# Designing a nanobody against a bacterial CdiI immunity protein domain-containing protein

Target sequence: MINSFESNFPQMYQFLGAWFSDLDYEDLTYKEVVKNYKKAAKSQEIDLLKLEFKEILTKKTIDYKYISHLSNIYFEDETDLLKWLNEIFVYLEKE

Starting nanobody, numbered sequentially along the chain: EVQLVESGGGVVQPGGSLRLSCVASRIDFSSDLMAWYRQTPGNQRDWLATIFPQDIIVYADSVKGRFTVSRDNAKNTVYLQMNSLRPEDTALYYCRDLVYDYWGQGTLVTVSS

Computed backbone of the complex, before any changes:
Amino acid sequence: MINSFESNFPQMYQFLGAWFSDLDYEDLTYKEVVKNYKKAAKSQEIDLLKLEFKEILTKKTIDYKYISHLSNIYFEDETDLLKWLNEIFVYLEKE
Amino acid sequence: EVQLVESGGGVVQPGGSLRLSCVASRIDFSSDLMAWYRQTPGNQRDWLATIFPQDIIVYADSVKGRFTVSRDNAKNTVYLQMNSLRPEDTALYYCRDLVYDYWGQGTLVTVSS
Repeated sequence: MINSFESNFPQMYQFLGAWFSDLDYEDLTYKEVVKNYKKAAKSQEIDLLKLEFKEILTKKTIDYKYISHLSNIYFEDETDLLKWLNEIFVYLEKE
Repeated sequence: EVQLVESGGGVVQPGGSLRLSCVASRIDFSSDLMAWYRQTPGNQRDWLATIFPQDIIVYADSVKGRFTVSRDNAKNTVYLQMNSLRPEDTALYYCRDLVYDYWGQGTLVTVSS
């Protein structure tokens, strides 16, 4: 099925689940997390993640509760999630 | 093919104001995710602000409170109102459509005393 989040956004699914879910045990900023991801990931994976970010950011509705669950980050509402996603995307594009 | 054209750049004294425009041709971008960037020589482009389809706007800390983004969907135009300009705001300013990943050519802003 192509309608599930993991099926449609496999890089985003892995990124959120793998790199943010345990932040409570580390003293890292979101910028530092993205920097560490970029050191570990292949350039093709980073490019695919950026494409998925752009697609997600341009959607008119996003399930912020699902994203909160996947990332283990509390988002108050859709606006809060969009601001966070934009921040992460800026870090992803920065060298 | 989409073309984005920035305009409104110029020379202004510190403390002055300018309004930049970004006009899209050939497509309706009224629901597009749009952003403003700027670039100084020898540096990468710095993100300034993003306007979402729902007119949610996010600003970089460096410009928050001084710059304002707005959109006029009837004109396919996004604006950047820049107030309280400083010499460090001197840069080439770009708009970007993230849906199509297009960039404008840039419009130059010079803030000099």

All structures and binding changes here are predictions of a computational model, not experimental observations.

## CDR1 and CDR2

Variant 1. What happens when the starting binder, the first template, receives S31A in CDR1 and Q54L in CDR2?

Result: Predicted affinity is far lower. In the template, binder S31 and Q54 only graze target K60, yet with both replaced the model cannot place the binder reliably. Nonpolar side chains may suit this charged neighborhood poorly, but such faint contacts do not explain so large a loss.

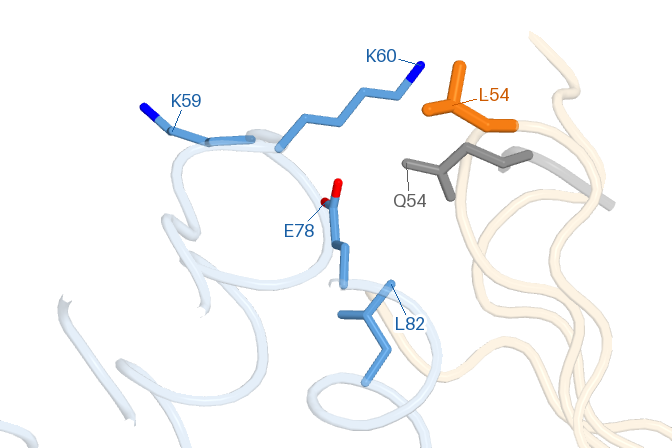
Binder mutation Q54L near target K59, K60, E78 and L82, with the old side chain gray, the new one orange and target residues blue. Throughout, dashed lines are the polar contacts of just the one model drawn; the text counts only contacts that most of the models share.

Variant 2. What if the same binder positions take charges, with S31D and Q54R?

Result: Computed binding is essentially unchanged, and the template stays. Binder D31 forms a salt bridge with target K60, and binder R54 forms another with target E78. Exposed ion pairs often repay little more than the cost of shedding their water, which may be the case here.

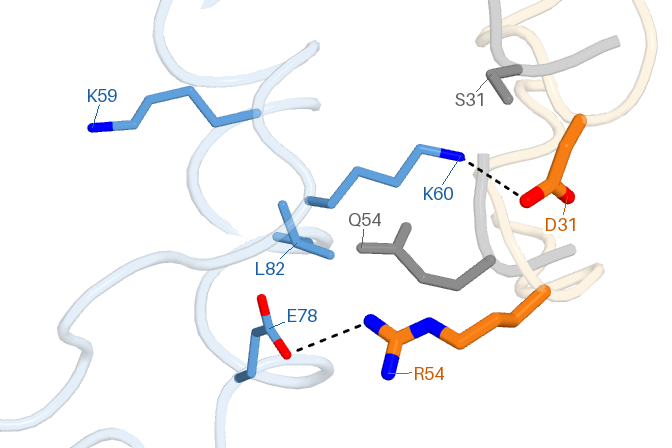
Binder mutations S31D and Q54R with target K59, K60, E78 and L82.

Variant 3. How does the binder fare with Q54R and V58D, both in CDR2?

Result: The calculation favors this pair, which becomes the template. Where Q54 only brushed target K60, binder R54 hydrogen-bonds to that residue's backbone and pairs with target E78. Binder D58 keeps the valine's contact with target K83 and adds a hydrogen bond to target N86. Both D58 and binder W47 now lie against target E87, although for D58 this brings like charges together.

The added polar bonds plausibly outweigh that repulsion. Neither mutation is made alone, so the credit cannot be divided.

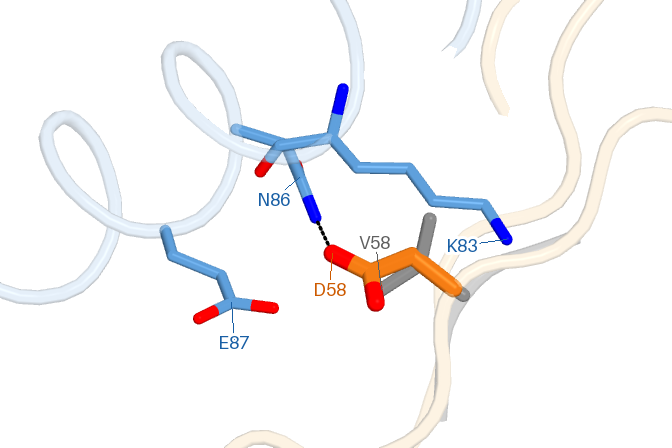
Binder mutation V58D beside target K83, N86 and E87.

## Charged contacts of CDR2 and CDR3

Variant 4. What does R96G in the binder's CDR3 do?

Result: Computed binding goes down sharply. Binder R96 forms a salt bridge with target E93, despite lying near the positive target K54. Glycine makes no lasting contact, and the binder sits differently on the target. The arginine seems worth more than its repulsion costs, though a flexible glycine could also unsettle the loop.

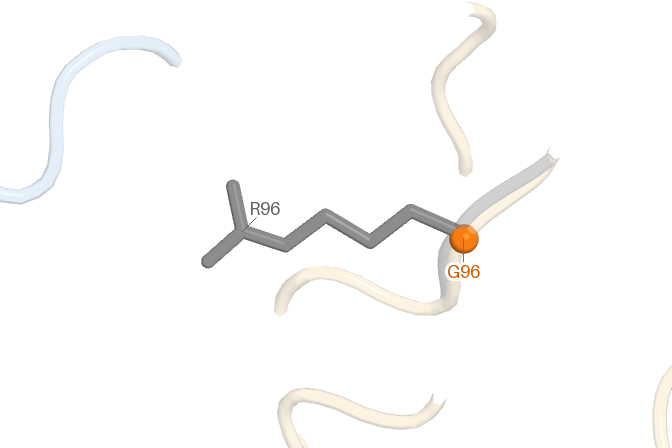
Binder mutation R96G, with the old binder superimposed on the new pose and no target residue near enough to draw.

Variant 5. How does the model respond to R54H in the binder's CDR2?

Result: This variant is less likely to bind, by the model. The bonds to target E78 and the K60 backbone disappear, and the binder shifts so that H54 lightly touches target V90 and K94. Histidine is shorter and mostly uncharged, so it probably cannot serve both of the arginine's partners.

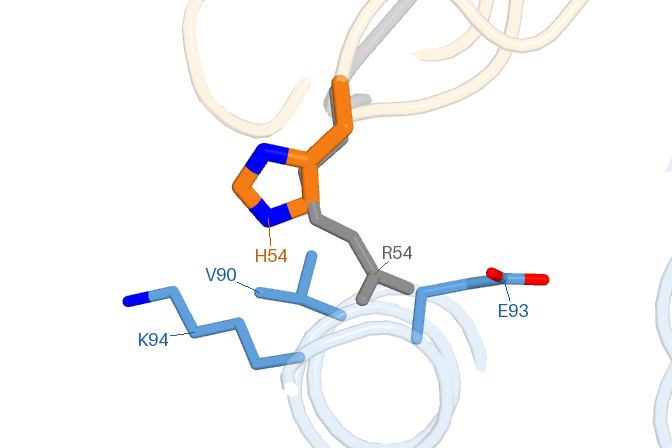
Binder mutation R54H with target V90, E93 and K94, the old binder superimposed on the new pose.

Variant 6. What follows from making R96Y and D101T together in the binder's CDR3?

Result: The pair is strongly disfavored by the calculation. In the template, binder R96 pairs with target E93 and binder D101 with target K54, each also lying near a like charge. Neutral replacements remove the attractions along with the repulsions, and no dependable complex emerges. The attractions may matter more, but the two mutations cannot be judged separately.

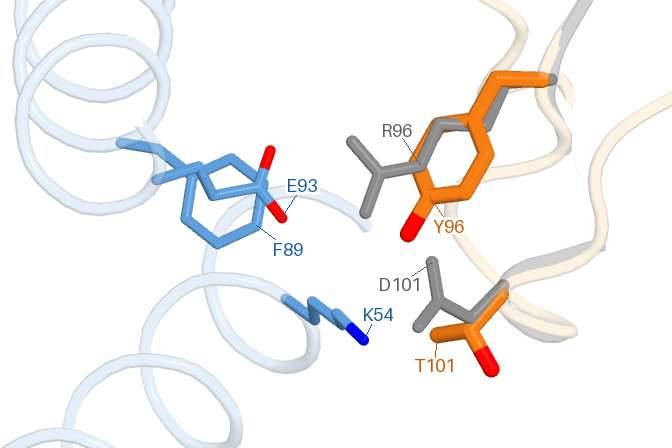
Binder mutations R96Y and D101T overlaid on the template's pose, with target K54, F89 and E93.

## Packing against the target's helices

Variant 7. What is the effect of L98R in the binder's CDR3?

Result: Predicted affinity is much lower. Binder L98 rests against target F89, whereas the arginine variant has no reliable placement. A likely reason is that the mutation puts a long, positive side chain on a hydrophobic spot, close to the positive charges of target K54 and binder R96.

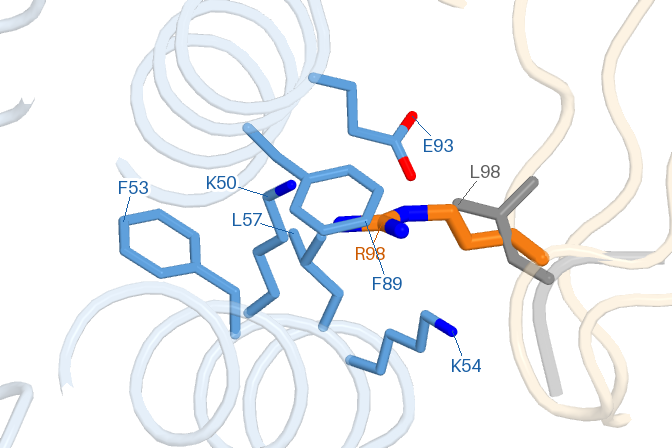
Binder mutation L98R overlaid on the template's pose, among target residues including K54, L57, F89 and E93.

Variant 8. Suppose the binder takes L33M in CDR1 and V99H in CDR3. What changes?

Result: By the score, the variant is far inferior. Binder L33 lies against target L57 and T58, and binder V99 also meets T58. With a flexible methionine and a larger, more polar histidine, the model finds no convincing arrangement. This patch may prefer compact aliphatic side chains, though either mutation could be responsible.

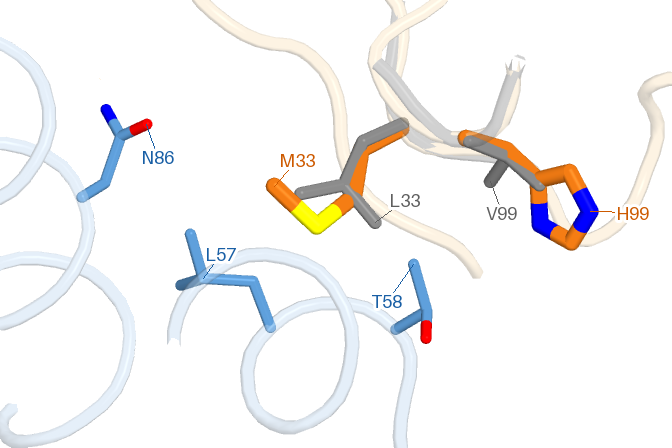
Binder mutations L33M and V99H overlaid on the template's pose, with target L57, T58 and N86.

Variant 9. How do R54N and D58I in the binder's CDR2 compare with the template?

Result: Computed binding goes down. Binder N54 has no consistent partner, giving up the arginine's bonds to target K60 and E78. Binder I58 touches target K83 and N86, but its side chain cannot hydrogen-bond. Binder T50 and F52 also lose their packing against target N86, and binder W47 loses target E87. A gained contact between binder I56 and target T79 apparently does not compensate.

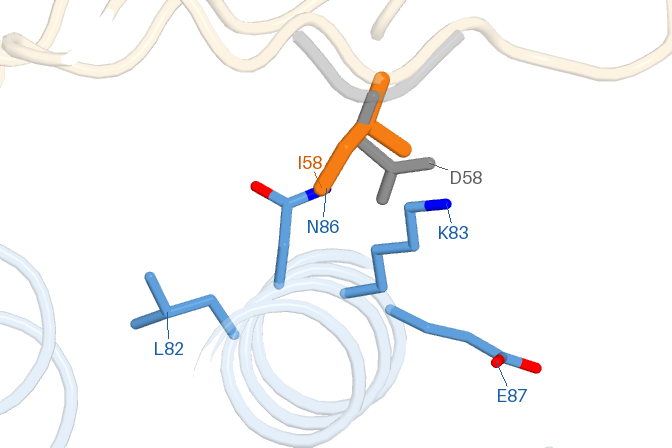
Binder mutation D58I with target L82, K83, N86 and E87.

Variant 10. What do R96I and L98Q do together in the binder's CDR3?

Result: The model makes this variant far less likely to bind, and cannot settle on its position. Isoleucine cannot reproduce the salt bridge from binder R96 to target E93, while glutamine offers target F89 a polar amide in place of leucine's hydrocarbon. Either mismatch might be enough.

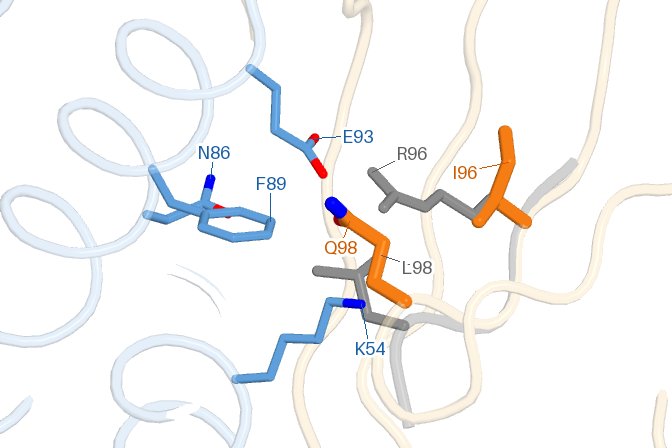
Binder mutations R96I and L98Q overlaid on the template's pose, with target K54, N86, F89 and E93.

Variant 11. And what of L98V alone in the binder's CDR3?

Result: Predicted affinity is higher, and L98V joins the template. Binder V98 keeps the contact with target F89, and its backbone gains a hydrogen bond to target K54. Meanwhile, binder D101 loses its salt bridge to that lysine. Unlike arginine or glutamine, valine preserves the hydrophobic character of the position, and its smaller size may let the backbone approach the target more closely.

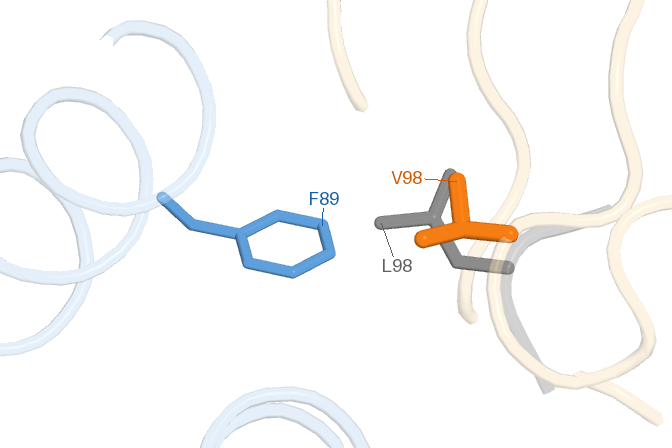
Binder mutation L98V beside target F89.

## CDR2 and the helix around target N86

Variant 12. What happens with F52V in the binder's CDR2?

Result: The calculation heavily disfavors it. The ring of binder F52 spans target L57, L82 and N86, and with valine there the model yields no trustworthy complex. Valine is hydrophobic too, but is probably too short to fill this space.

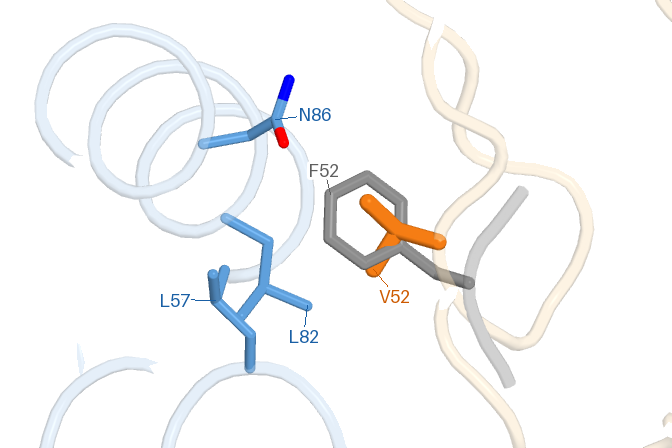
Binder mutation F52V with target L57, L82 and N86.

Variant 13. How does the binder fare with F29I in CDR1 and D58N in CDR2?

Result: Computed binding goes up, and both mutations enter the template. Binder N58 keeps the packing against target K83 and the hydrogen bond to N86, and adds hydrogen bonds to target E87 and the K83 backbone. Binder R54 also settles against target K60.

An amide is about the size of aspartate's carboxylate but can donate hydrogen bonds, so it plausibly turns a repulsive neighbor into a partner. Binder position 29 has no persistent target contact before or after, although an indirect contribution from F29I cannot be excluded.

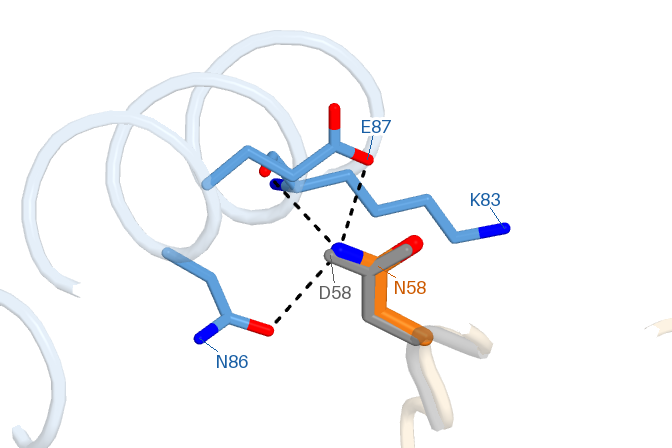
Binder mutation D58N with target K83, N86 and E87.

Variant 14. What comes of pairing F52L with I56P in the binder's CDR2?

Result: This pair is greatly inferior by the score, and its placement is uncertain. Leucine replaces the ring that meets target L57, L82 and N86. Binder I56 only skims target T79, L82 and K83, but proline restricts the backbone and removes an amide hydrogen, so it could distort CDR2. This variant alone cannot separate the two effects.

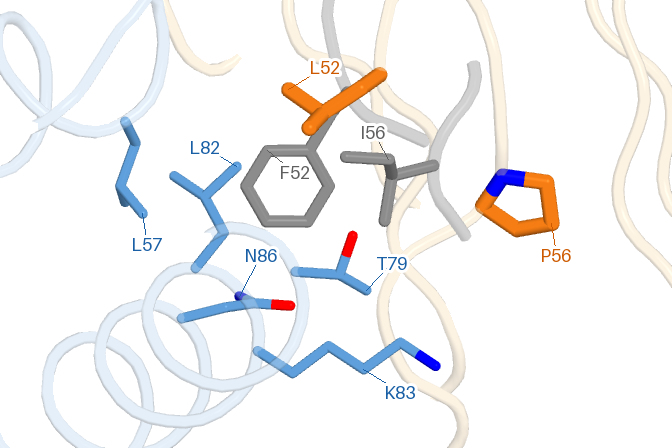
Binder mutations F52L and I56P overlaid on the template's pose, with target L57, T79, L82, K83 and N86.

Variant 15. What if F52L is instead paired with I57R, also in the binder's CDR2?

Result: Predicted affinity is about level, so the template is retained. Binder L52 keeps target L82 but loses L57 and N86, while binder position 57 only brushes target K83 with either side chain. Binder I56 gains packing against target K83, and binder R54 loses its packing against target K60.

Leucine is therefore tolerable at position 52, at least alongside I57R. This points to proline as the likelier cause of the loss in variant 14.

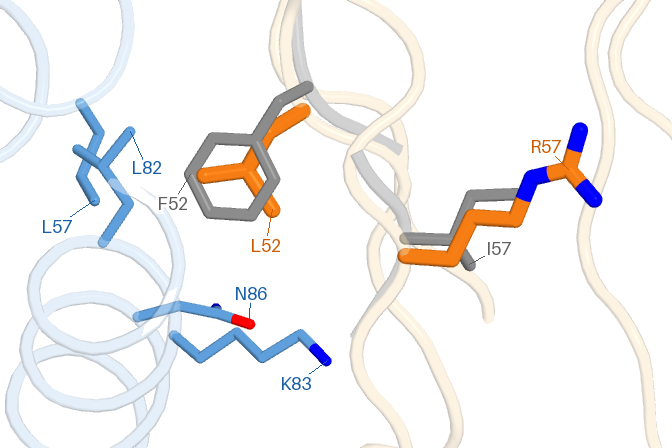
Binder mutations F52L and I57R with target L57, L82, K83 and N86.

Variant 16. How do F52S and I56Q in the binder's CDR2 affect the prediction?

Result: Computed binding goes down steeply, and no well-defined complex is found. Serine is small and polar, so it probably cannot cover target L57 and L82 as binder F52 does. That reading agrees with F52V, although replacing the lightly touching binder I56 may add to the loss.

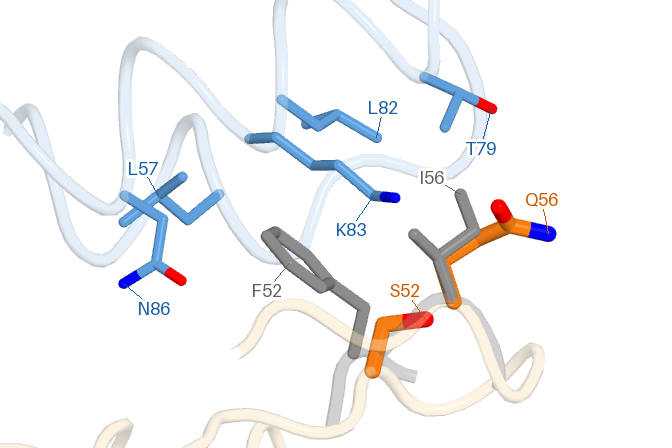
Binder mutations F52S and I56Q overlaid on the template's pose, with target L57, T79, L82, K83 and N86.

Variant 17. What is the effect of N58P in the binder's CDR2 together with R96S in CDR3?

Result: The variant is much less likely to bind, by the model, which cannot position it with any certainty. Proline lacks the amide through which binder N58 can bond to target K83, N86 and E87, and serine cannot form a salt bridge with target E93. Both losses may contribute.

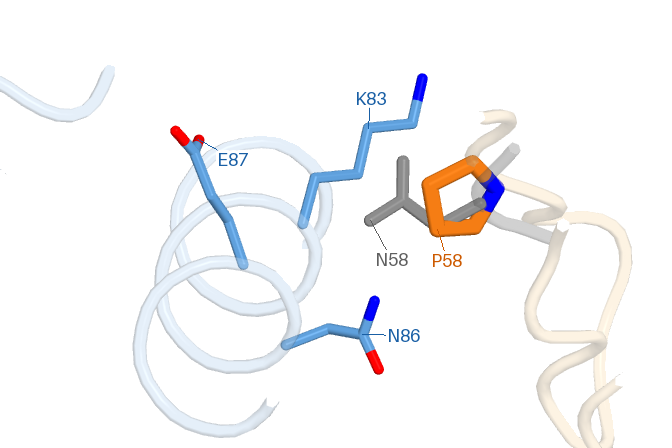
Binder mutation N58P with target K83, N86 and E87.

## The whole interface

The best design is variant 13, which differs from the start by F29I, Q54R, V58N and L98V. Its predicted affinity is far higher than the starting binder's, and its interface is modelled with confidence.

Final sequence: EVQLVESGGGVVQPGGSLRLSCVASRIDISSDLMAWYRQTPGNQRDWLATIFPRDIINYADSVKGRFTVSRDNAKNTVYLQMNSLRPEDTALYYCRDVVYDYWGQGTLVTVSS

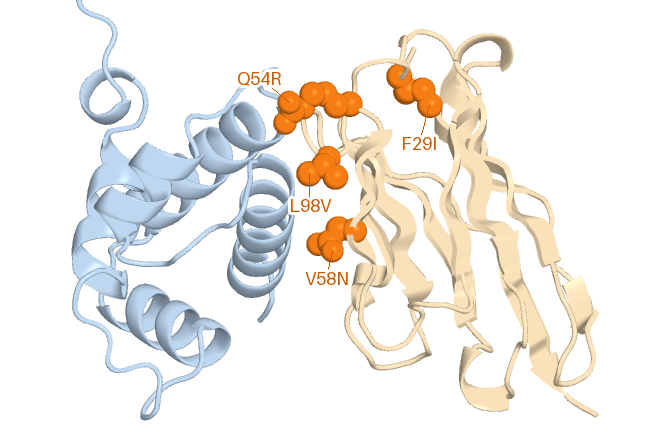
The final complex, with the target pale blue, the binder pale orange and side chains that differ from the start as orange spheres.

The predictions favor a binder that covers the target's helices with well-fitted hydrophobic side chains. Binder position 52 suits phenylalanine against target L57, L82 and N86, with leucine tolerated in one combination. Binder position 98 does best with valine against target F89. Binder L33 and W47 add packing against target L57 and V90 respectively, though neither is tested alone.

Around this packing, the model prefers matched polar groups: arginine at binder position 54 for target E78 and the K60 backbone, arginine at 96 for target E93, and probably asparagine at 58 for target K83, N86 and E87. The binder's framework supplies further, untested bonds, from Q44 to target E95, D46 to target K94 and T50 to target N86.

The calculations argue against a small side chain at binder position 52, a positive charge at 98 and the loss of either arginine. Less certainly, they disfavor a polar residue at 98 and proline at 56 or 58. Adding salt bridges does not by itself guarantee higher predicted affinity.